Target, a SAF domain-containing protein from Micrococcales: MHVGPTTSEAESQRLRRSLFVVKDVRAGEEITAENVRSIRPAGGLEPRYLDVVLGRTFAKDVERGTPLSWDLV

Starting binder, an 82-residue minibinder: QQQRRRLRELLKRLYEAYDKGDKKEAKEALKEFPEEPESTKDKRLERRALMLVNLFIDDAEDPEDKAEFEQMYERLKRLISQ

The site on the target combines nonpolar strand residues (Phe20, Ile39), loop residues (Arg17, Val22, Arg40 to Gly43, Glu63, Arg64), the strand positions Arg37, Gly65 and Thr66, and a neighboring helix. The binder lays its third helix across this surface, flanked by its first and fourth. All structures and effects on binding described here are computed, and none is measured. Each design is made from, and compared with, the best so far, called the parent.

What does Glu74Gln do? Glu74, in the binder's fourth helix, has no lasting contact with the target.

Result: Computed binding goes down sharply, and no reliable pose emerges. The contacts do not explain why removing this charge matters.

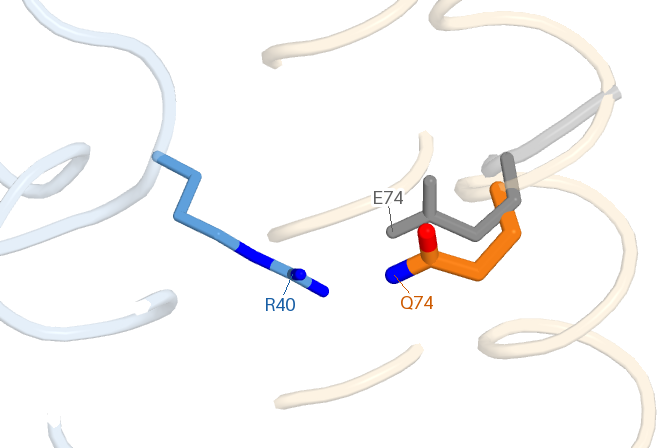
Glu74Gln is overlaid on the parent's pose near target Arg40, with the old side chain gray, the new one orange and target residues blue, as in all close-ups. Only one of the repeated predictions is pictured each time, with dashes for its possible hydrogen bonds; some don't hold up in repeat predictions, and the text doesn't count them.

How does Tyr18Asn fare? Tyr18, in the first helix, only grazes target Arg37.

Result: Predicted affinity decreases greatly, and the binder cannot be placed with confidence. So light a contact hardly accounts for this; the ring may instead support the binder's own fold.

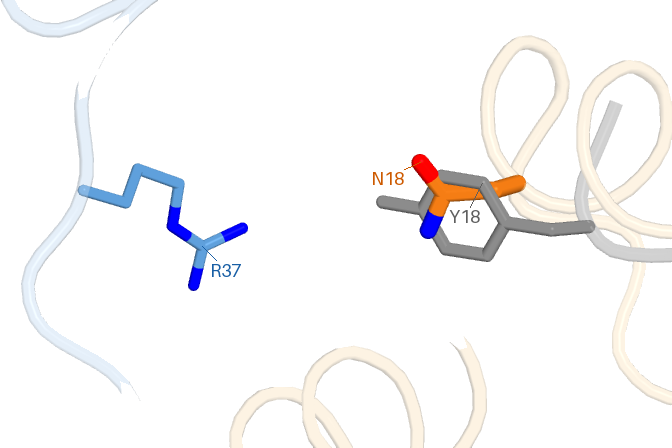
Tyr18Asn is shown with target Arg37.

What follows from Leu55Phe? Leu55, in the third helix, rests against target Val22, Arg37 and Ile39.

Result: The substitution is computed to be strongly unfavorable, with no dependable pose. Phenylalanine is also nonpolar, but its rigid ring may not fit the space leucine fills.

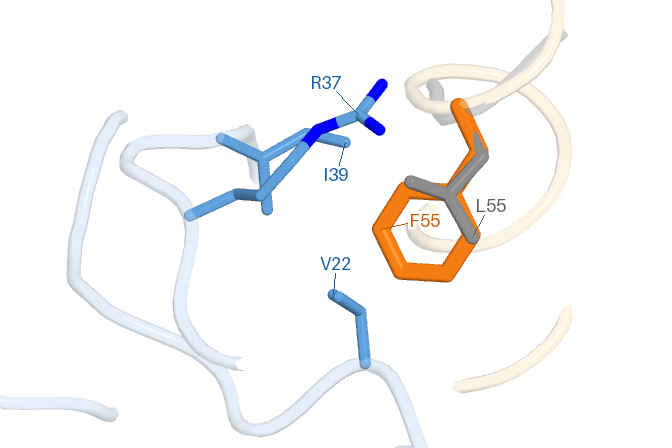
Leu55Phe is overlaid on the parent's pose beside target Val22, Arg37 and Ile39.

And Leu55Ile, which puts leucine's isomer against the same target residues?

Result: Computed binding again falls steeply, and the pose is uncertain. Isoleucine keeps the size but branches nearer the backbone, which suits a helix less well. Together, the Leu55 designs suggest that shape matters here beyond hydrophobicity.

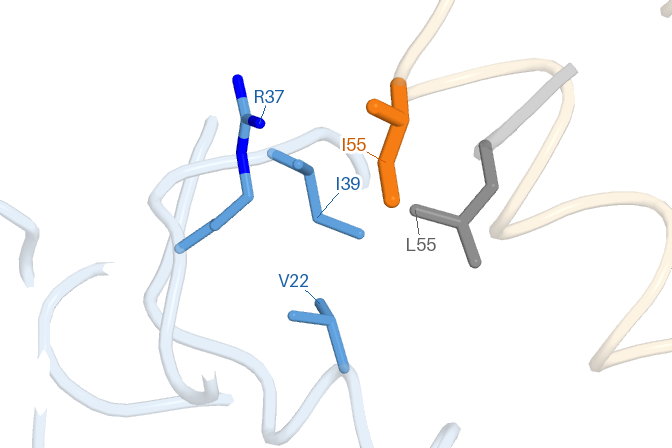
Leu55Ile is shown with target Val22, Arg37 and Ile39.

What is the effect of Tyr15Trp? Tyr15, in the first helix, lies against target Arg64 and hydrogen-bonds to its backbone.

Result: Predicted affinity increases greatly, and this design becomes the parent. Trp15 gives up the hydrogen bond but contacts target Val22 as well as Arg64, so its broader ring probably covers more nonpolar surface. Elsewhere, binder Met51 reaches target Pro41 and binder Lys77 reaches target Arg14, while binder Arg47, Leu50 and Tyr73 lose contacts.

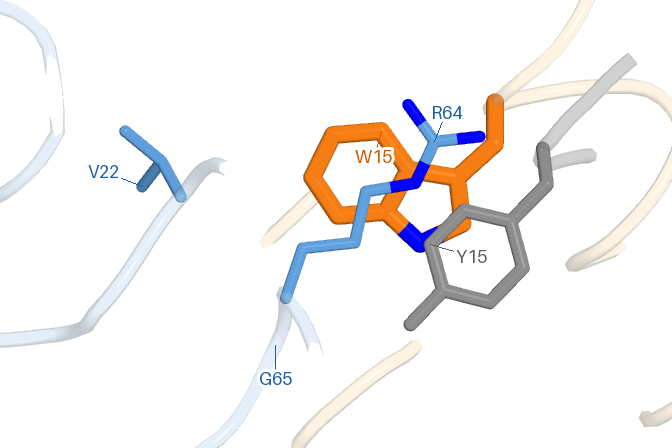
Tyr15Trp is shown with target Val22, Arg64 and Gly65.

How do Arg48Asn, Asp58Glu and Asp59Trp act together in the third helix? Arg48 forms a salt bridge with target Glu63, touches Gly65 and hydrogen-bonds to Thr66. Binder Asp58 pairs with target Arg17 and touches Ile39, and binder Asp59 pairs with target Arg37.

Result: The combination is computed to be highly unfavorable. Glu58 keeps its partners, but Trp59 finds none. Asn48 touches target Gly65 and bonds to the Arg64 backbone, without engaging Glu63 or Thr66. Lost charge pairing may contribute, though no substitution can be singled out.

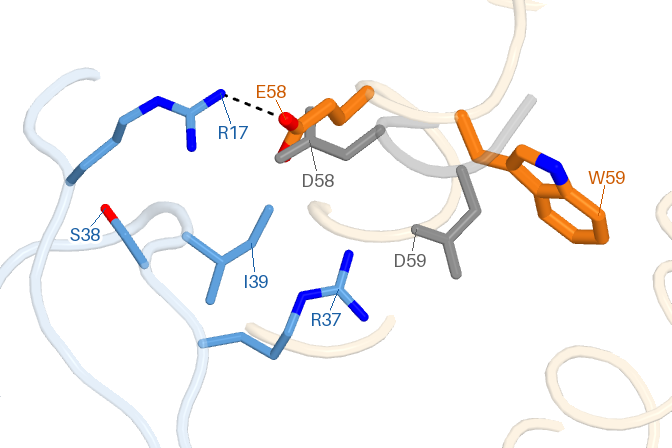
Asp58Glu and Asp59Trp are shown with target Arg17, Arg37, Ser38 and Ile39.

What about Leu55Ile, Ile57His and Asp58Gly? In this parent, Leu55 contacts target Val22 and Ile39, binder Ile57 brushes target Arg40, and binder Asp58 engages target Arg17 and Ile39.

Result: Computed binding goes down a long way. Ile55 trades target Val22 for Phe20, and His57 holds no contact. Gly58 makes a backbone hydrogen bond to target Arg40 but cannot keep the salt bridge. Leu55Ile was already unfavorable alone, and glycine may loosen the helix too.

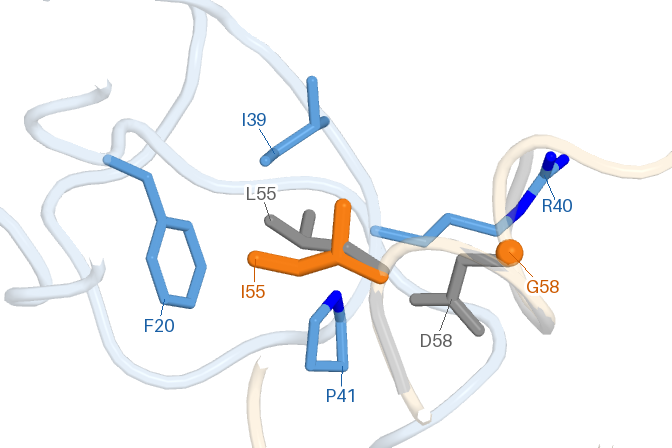
Leu55Ile and Asp58Gly are shown with target Phe20, Ile39, Arg40 and Pro41, the parent overlaid on the new pose.

What happens with Asp59Gln, which removes the charge that pairs with target Arg37?

Result: Predicted affinity is essentially unchanged, and the parent stays. Gln59 has no stable partner, while binder Glu70 picks up a salt bridge with target Arg40. Either the original pair contributes little or the new one offsets its loss.

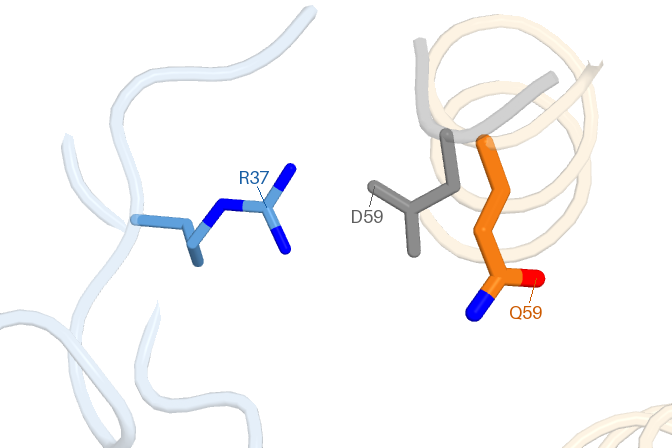
Asp59Gln is shown with target Arg37.

Where do Arg48Ile, Met51Gly and Leu55Thr lead? Arg48 holds target Glu63, Gly65 and Thr66. Binder Met51 spans target Phe20, Val22, Ile39, Pro41 and Gly65, and binder Leu55 meets target Val22 and Ile39.

Result: Predicted affinity decreases drastically, leaving no trustworthy pose. All the new residues favor a helix less than those they replace, and charge and nonpolar surface disappear together, so the cause cannot be isolated.

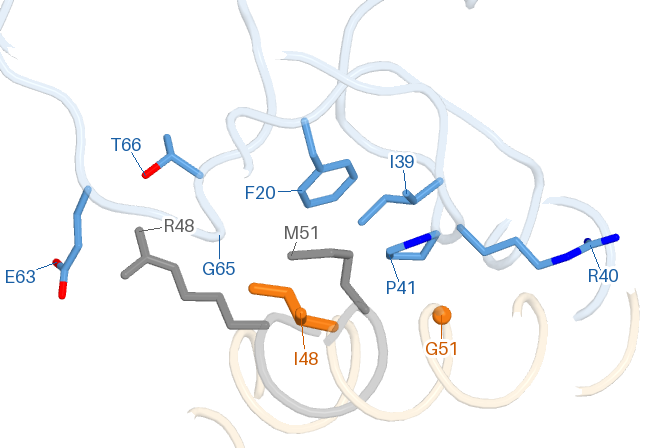
Met51Gly and Arg48Ile are shown with target Phe20, Ile39, Arg40, Pro41, Glu63, Gly65 and Thr66.

How does Met51Leu fare alone, on that same patch around target Phe20 and Ile39?

Result: It is computed to be very unfavorable. Leu51 keeps target Phe20, Ile39 and Gly65 but misses Val22 and Pro41. Binder Arg47 also loses target Phe20, and binder Asn54 loses target Ile39 and a hydrogen bond to Arg40. Leucine's branched bulk may keep the helix from seating as before.

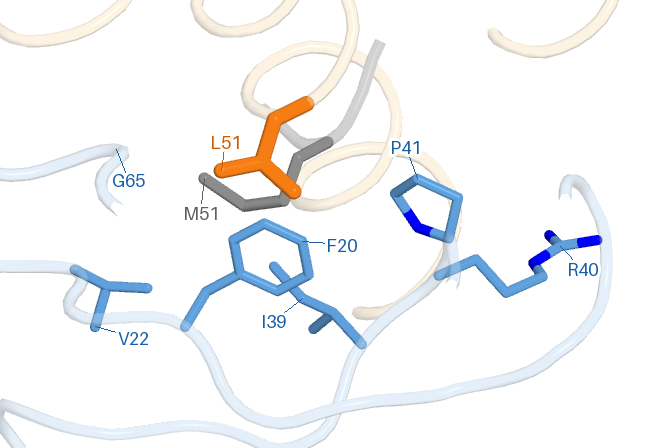
Met51Leu is shown with target Phe20, Val22, Ile39, Arg40, Pro41 and Gly65.

What does Asn54Ser bring? Asn54, in the third helix, contacts target Ile39 and Arg40, hydrogen-bonding to both the backbone and the side chain of Arg40.

Result: Computed binding goes up, and Ser54 joins Trp15 in the new parent. Serine keeps the packing and the backbone hydrogen bond, so the side-chain bond seems dispensable. Its smaller size may let neighbors settle: binder Leu50 now meets target Pro41 and binder Glu70 pairs with target Arg40, although binder Arg47, Met51 and Lys77 shed contacts.

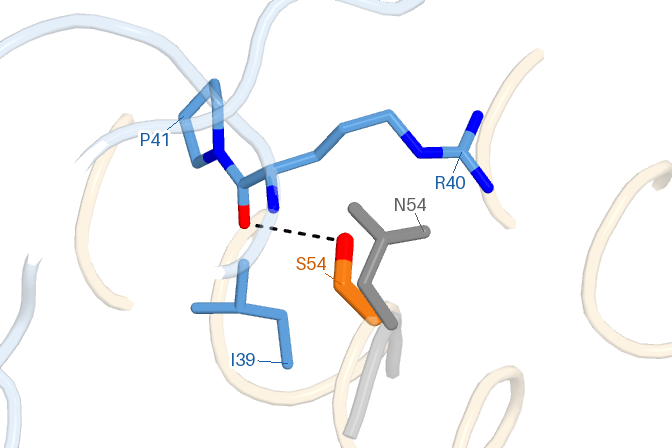
Asn54Ser is shown with target Ile39, Arg40 and Pro41.

What comes of Arg47Lys, Met51Gln and Glu70Leu? Arg47 leans on target Pro41, and binder Met51 covers target Phe20, Val22, Ile39 and Gly65. From the fourth helix, binder Glu70 pairs with target Arg40.

Result: Computed binding drops heavily, with no convincing pose. Placing a polar amide on a nonpolar patch and removing a salt bridge are both plausible costs, but this design cannot separate them.

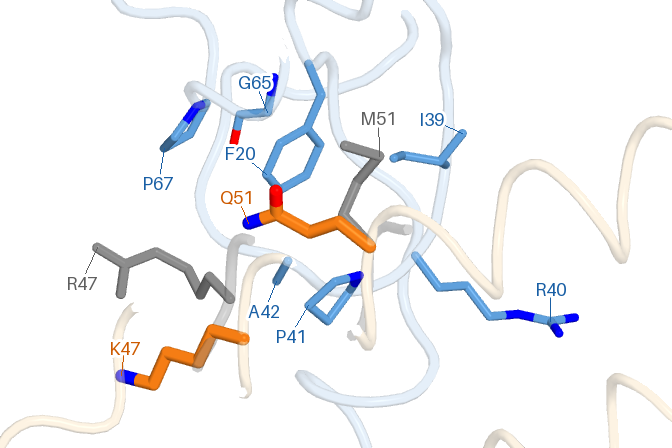
Met51Gln and Arg47Lys are shown with target Phe20, Ile39, Arg40, Pro41, Ala42, Gly65 and Pro67.

How do Asp19Glu, Arg48Asn and Ser54Tyr combine? Asp19, in the first helix, forms a salt bridge with target Arg64. Binder Arg48 holds target Glu63, Gly65 and Thr66, and binder Ser54 sits against target Ile39 and Arg40.

Result: Predicted affinity decreases steeply, and the binder's placement is unresolved. Tyrosine may be too large for a spot that suits serine, and asparagine cannot supply arginine's charge. Neither explanation is tested separately.

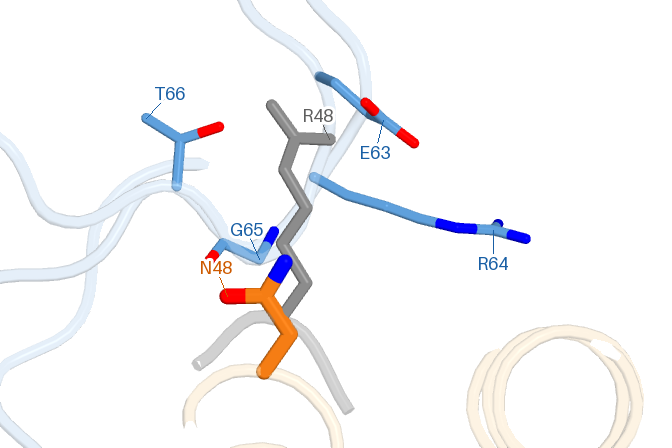
Arg48Asn is shown with target Glu63, Arg64, Gly65 and Thr66.

What about Arg48Lys, Leu50Met and Glu70Asp? Arg48 again engages target Glu63, Gly65 and Thr66, while binder Leu50 touches target Pro41 and binder Glu70 pairs with target Arg40.

Result: The set is computed to be unfavorable. Asp70 preserves its salt bridge, Met50 moves to target Arg14, and Lys48 keeps no lasting contact. Charge alone may not replace arginine's reach and hydrogen bonding, though the loosened hold on target Pro41 could also matter.

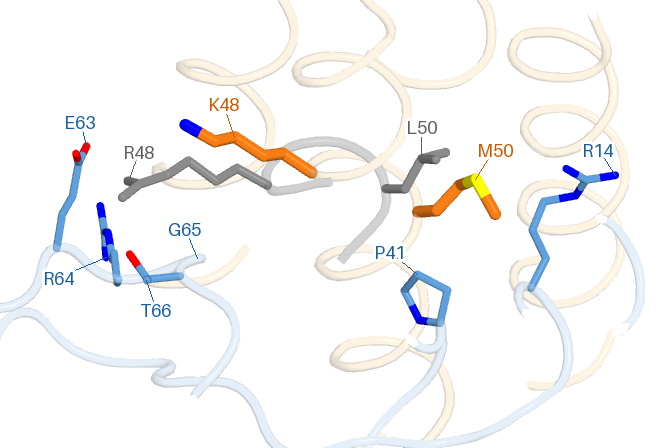
Arg48Lys and Leu50Met are shown with target Arg14, Pro41, Glu63, Arg64, Gly65 and Thr66.

What do Arg4Lys, Met51Ala and Tyr73Phe do? Arg4, in the first helix, has no regular target partner. Met51 covers target Phe20, Val22, Ile39 and Gly65, and binder Tyr73, in the fourth helix, skims target Arg40 and Pro41.

Result: Predicted affinity increases, and all three substitutions pass into the parent. Lys4 stays out of contact, Ala51 touches only target Phe20, and Phe73 lies against target Leu15 and Arg40. Binder Arg47 regains target Phe20 and its bond to the Ala42 backbone. Alanine is small and favors helices, so it may allow a seating that leucine hinders, while losing the hydroxyl may suit Phe73 to a nonpolar neighbor. Credit cannot be assigned to any one substitution.

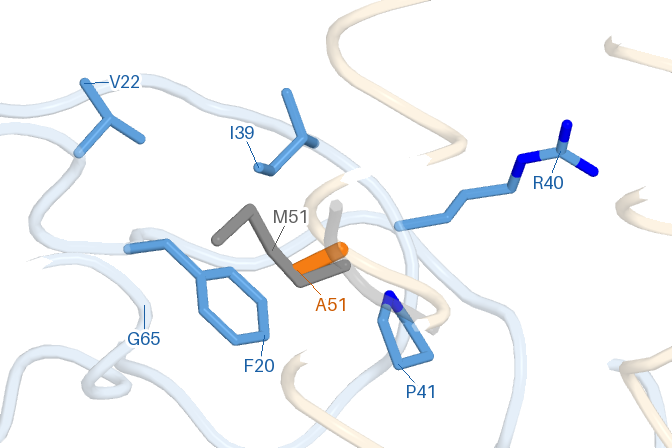
Met51Ala is shown with target Phe20, Val22, Ile39, Arg40, Pro41 and Gly65.

How do Arg44Lys, Arg48Ala and Lys77Tyr fare? Arg44, in the third helix, now has no steady partner, while Arg48 holds target Glu63, Gly65 and Thr66. Binder Lys77, in the fourth helix, contacts target Leu15 and forms a salt bridge with Glu11.

Result: Computed binding goes down. Lys44 touches nothing consistently, and Ala48 retains only target Gly65. Tyr77 still lies on target Glu11 and Leu15 and adds a hydrogen bond to Arg14. That bond may not repay the salt bridges lost at binder positions 48 and 77.

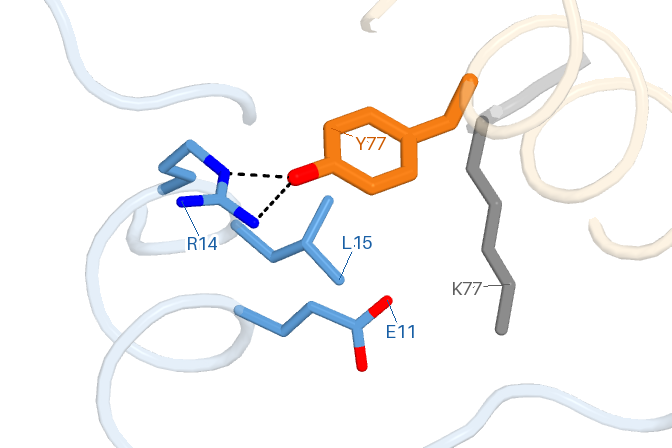
Lys77Tyr is shown with target Glu11, Arg14 and Leu15.

What is the effect of Glu32Gln? Glu32, in the second helix, makes no sustained target contact.

Result: Computed binding holds about level, and the parent is kept. Gln32 is likewise clear of the target, which probably explains the tolerance.

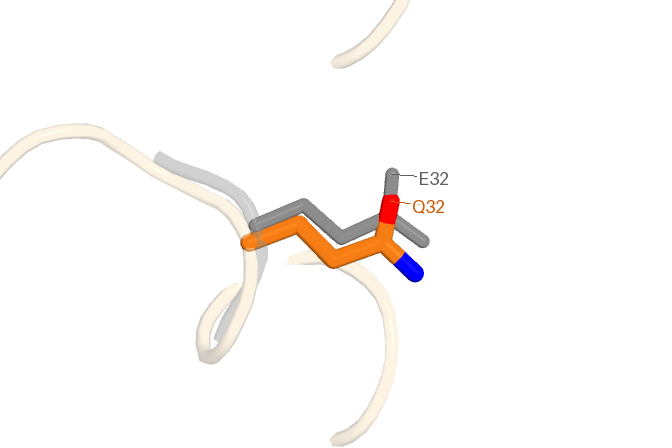
Glu32Gln is shown, with no target residue near enough to draw.

The best design carries Arg4Lys, Tyr15Trp, Met51Ala, Asn54Ser and Tyr73Phe. Its predicted affinity is far above that of the start, and its interface is modelled with confidence.

Final binder: QQQKRRLRELLKRLWEAYDKGDKKEAKEALKEFPEEPESTKDKRLERRALALVSLFIDDAEDPEDKAEFEQMFERLKRLISQ

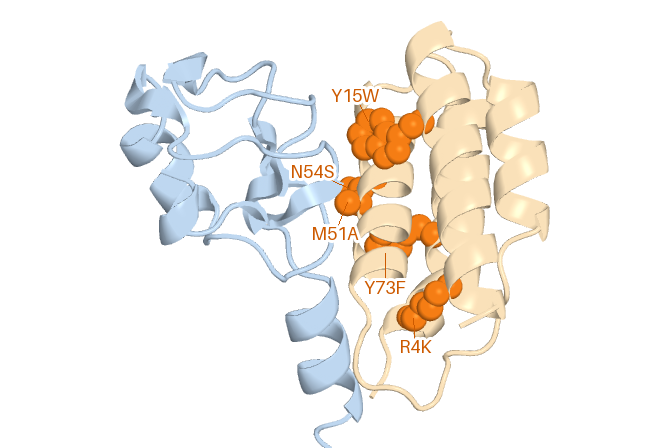
The final complex is shown with the target pale blue, the binder pale orange and the side chains that differ from the start as orange spheres.

The predictions favor a binder with closely fitting nonpolar side chains: tryptophan at 15 against target Val22 and Arg64, and leucine at 55 against target Val22, Arg37 and Ile39. Small serine at binder position 54 suits the target Arg40 backbone. Alanine at 51, on target Phe20, and phenylalanine at 73, on target Leu15, are supported only as part of a group.

Around these, the predictions favor keeping binder Arg48 for target Glu63 and Thr66; every design replacing it fares worse, though always with other substitutions. The best design also sets binder Arg47 on target Phe20 and Pro41, binder Lys77 on target Glu11, and acidic binder residues 19, 58 and 70 opposite target Arg64, Arg17 and Arg40. The charge at binder position 59 appears optional. The substitutions to avoid are phenylalanine or isoleucine at 55, leucine at 51, and, despite their scant contact with the target, asparagine at 18 and glutamine at 74.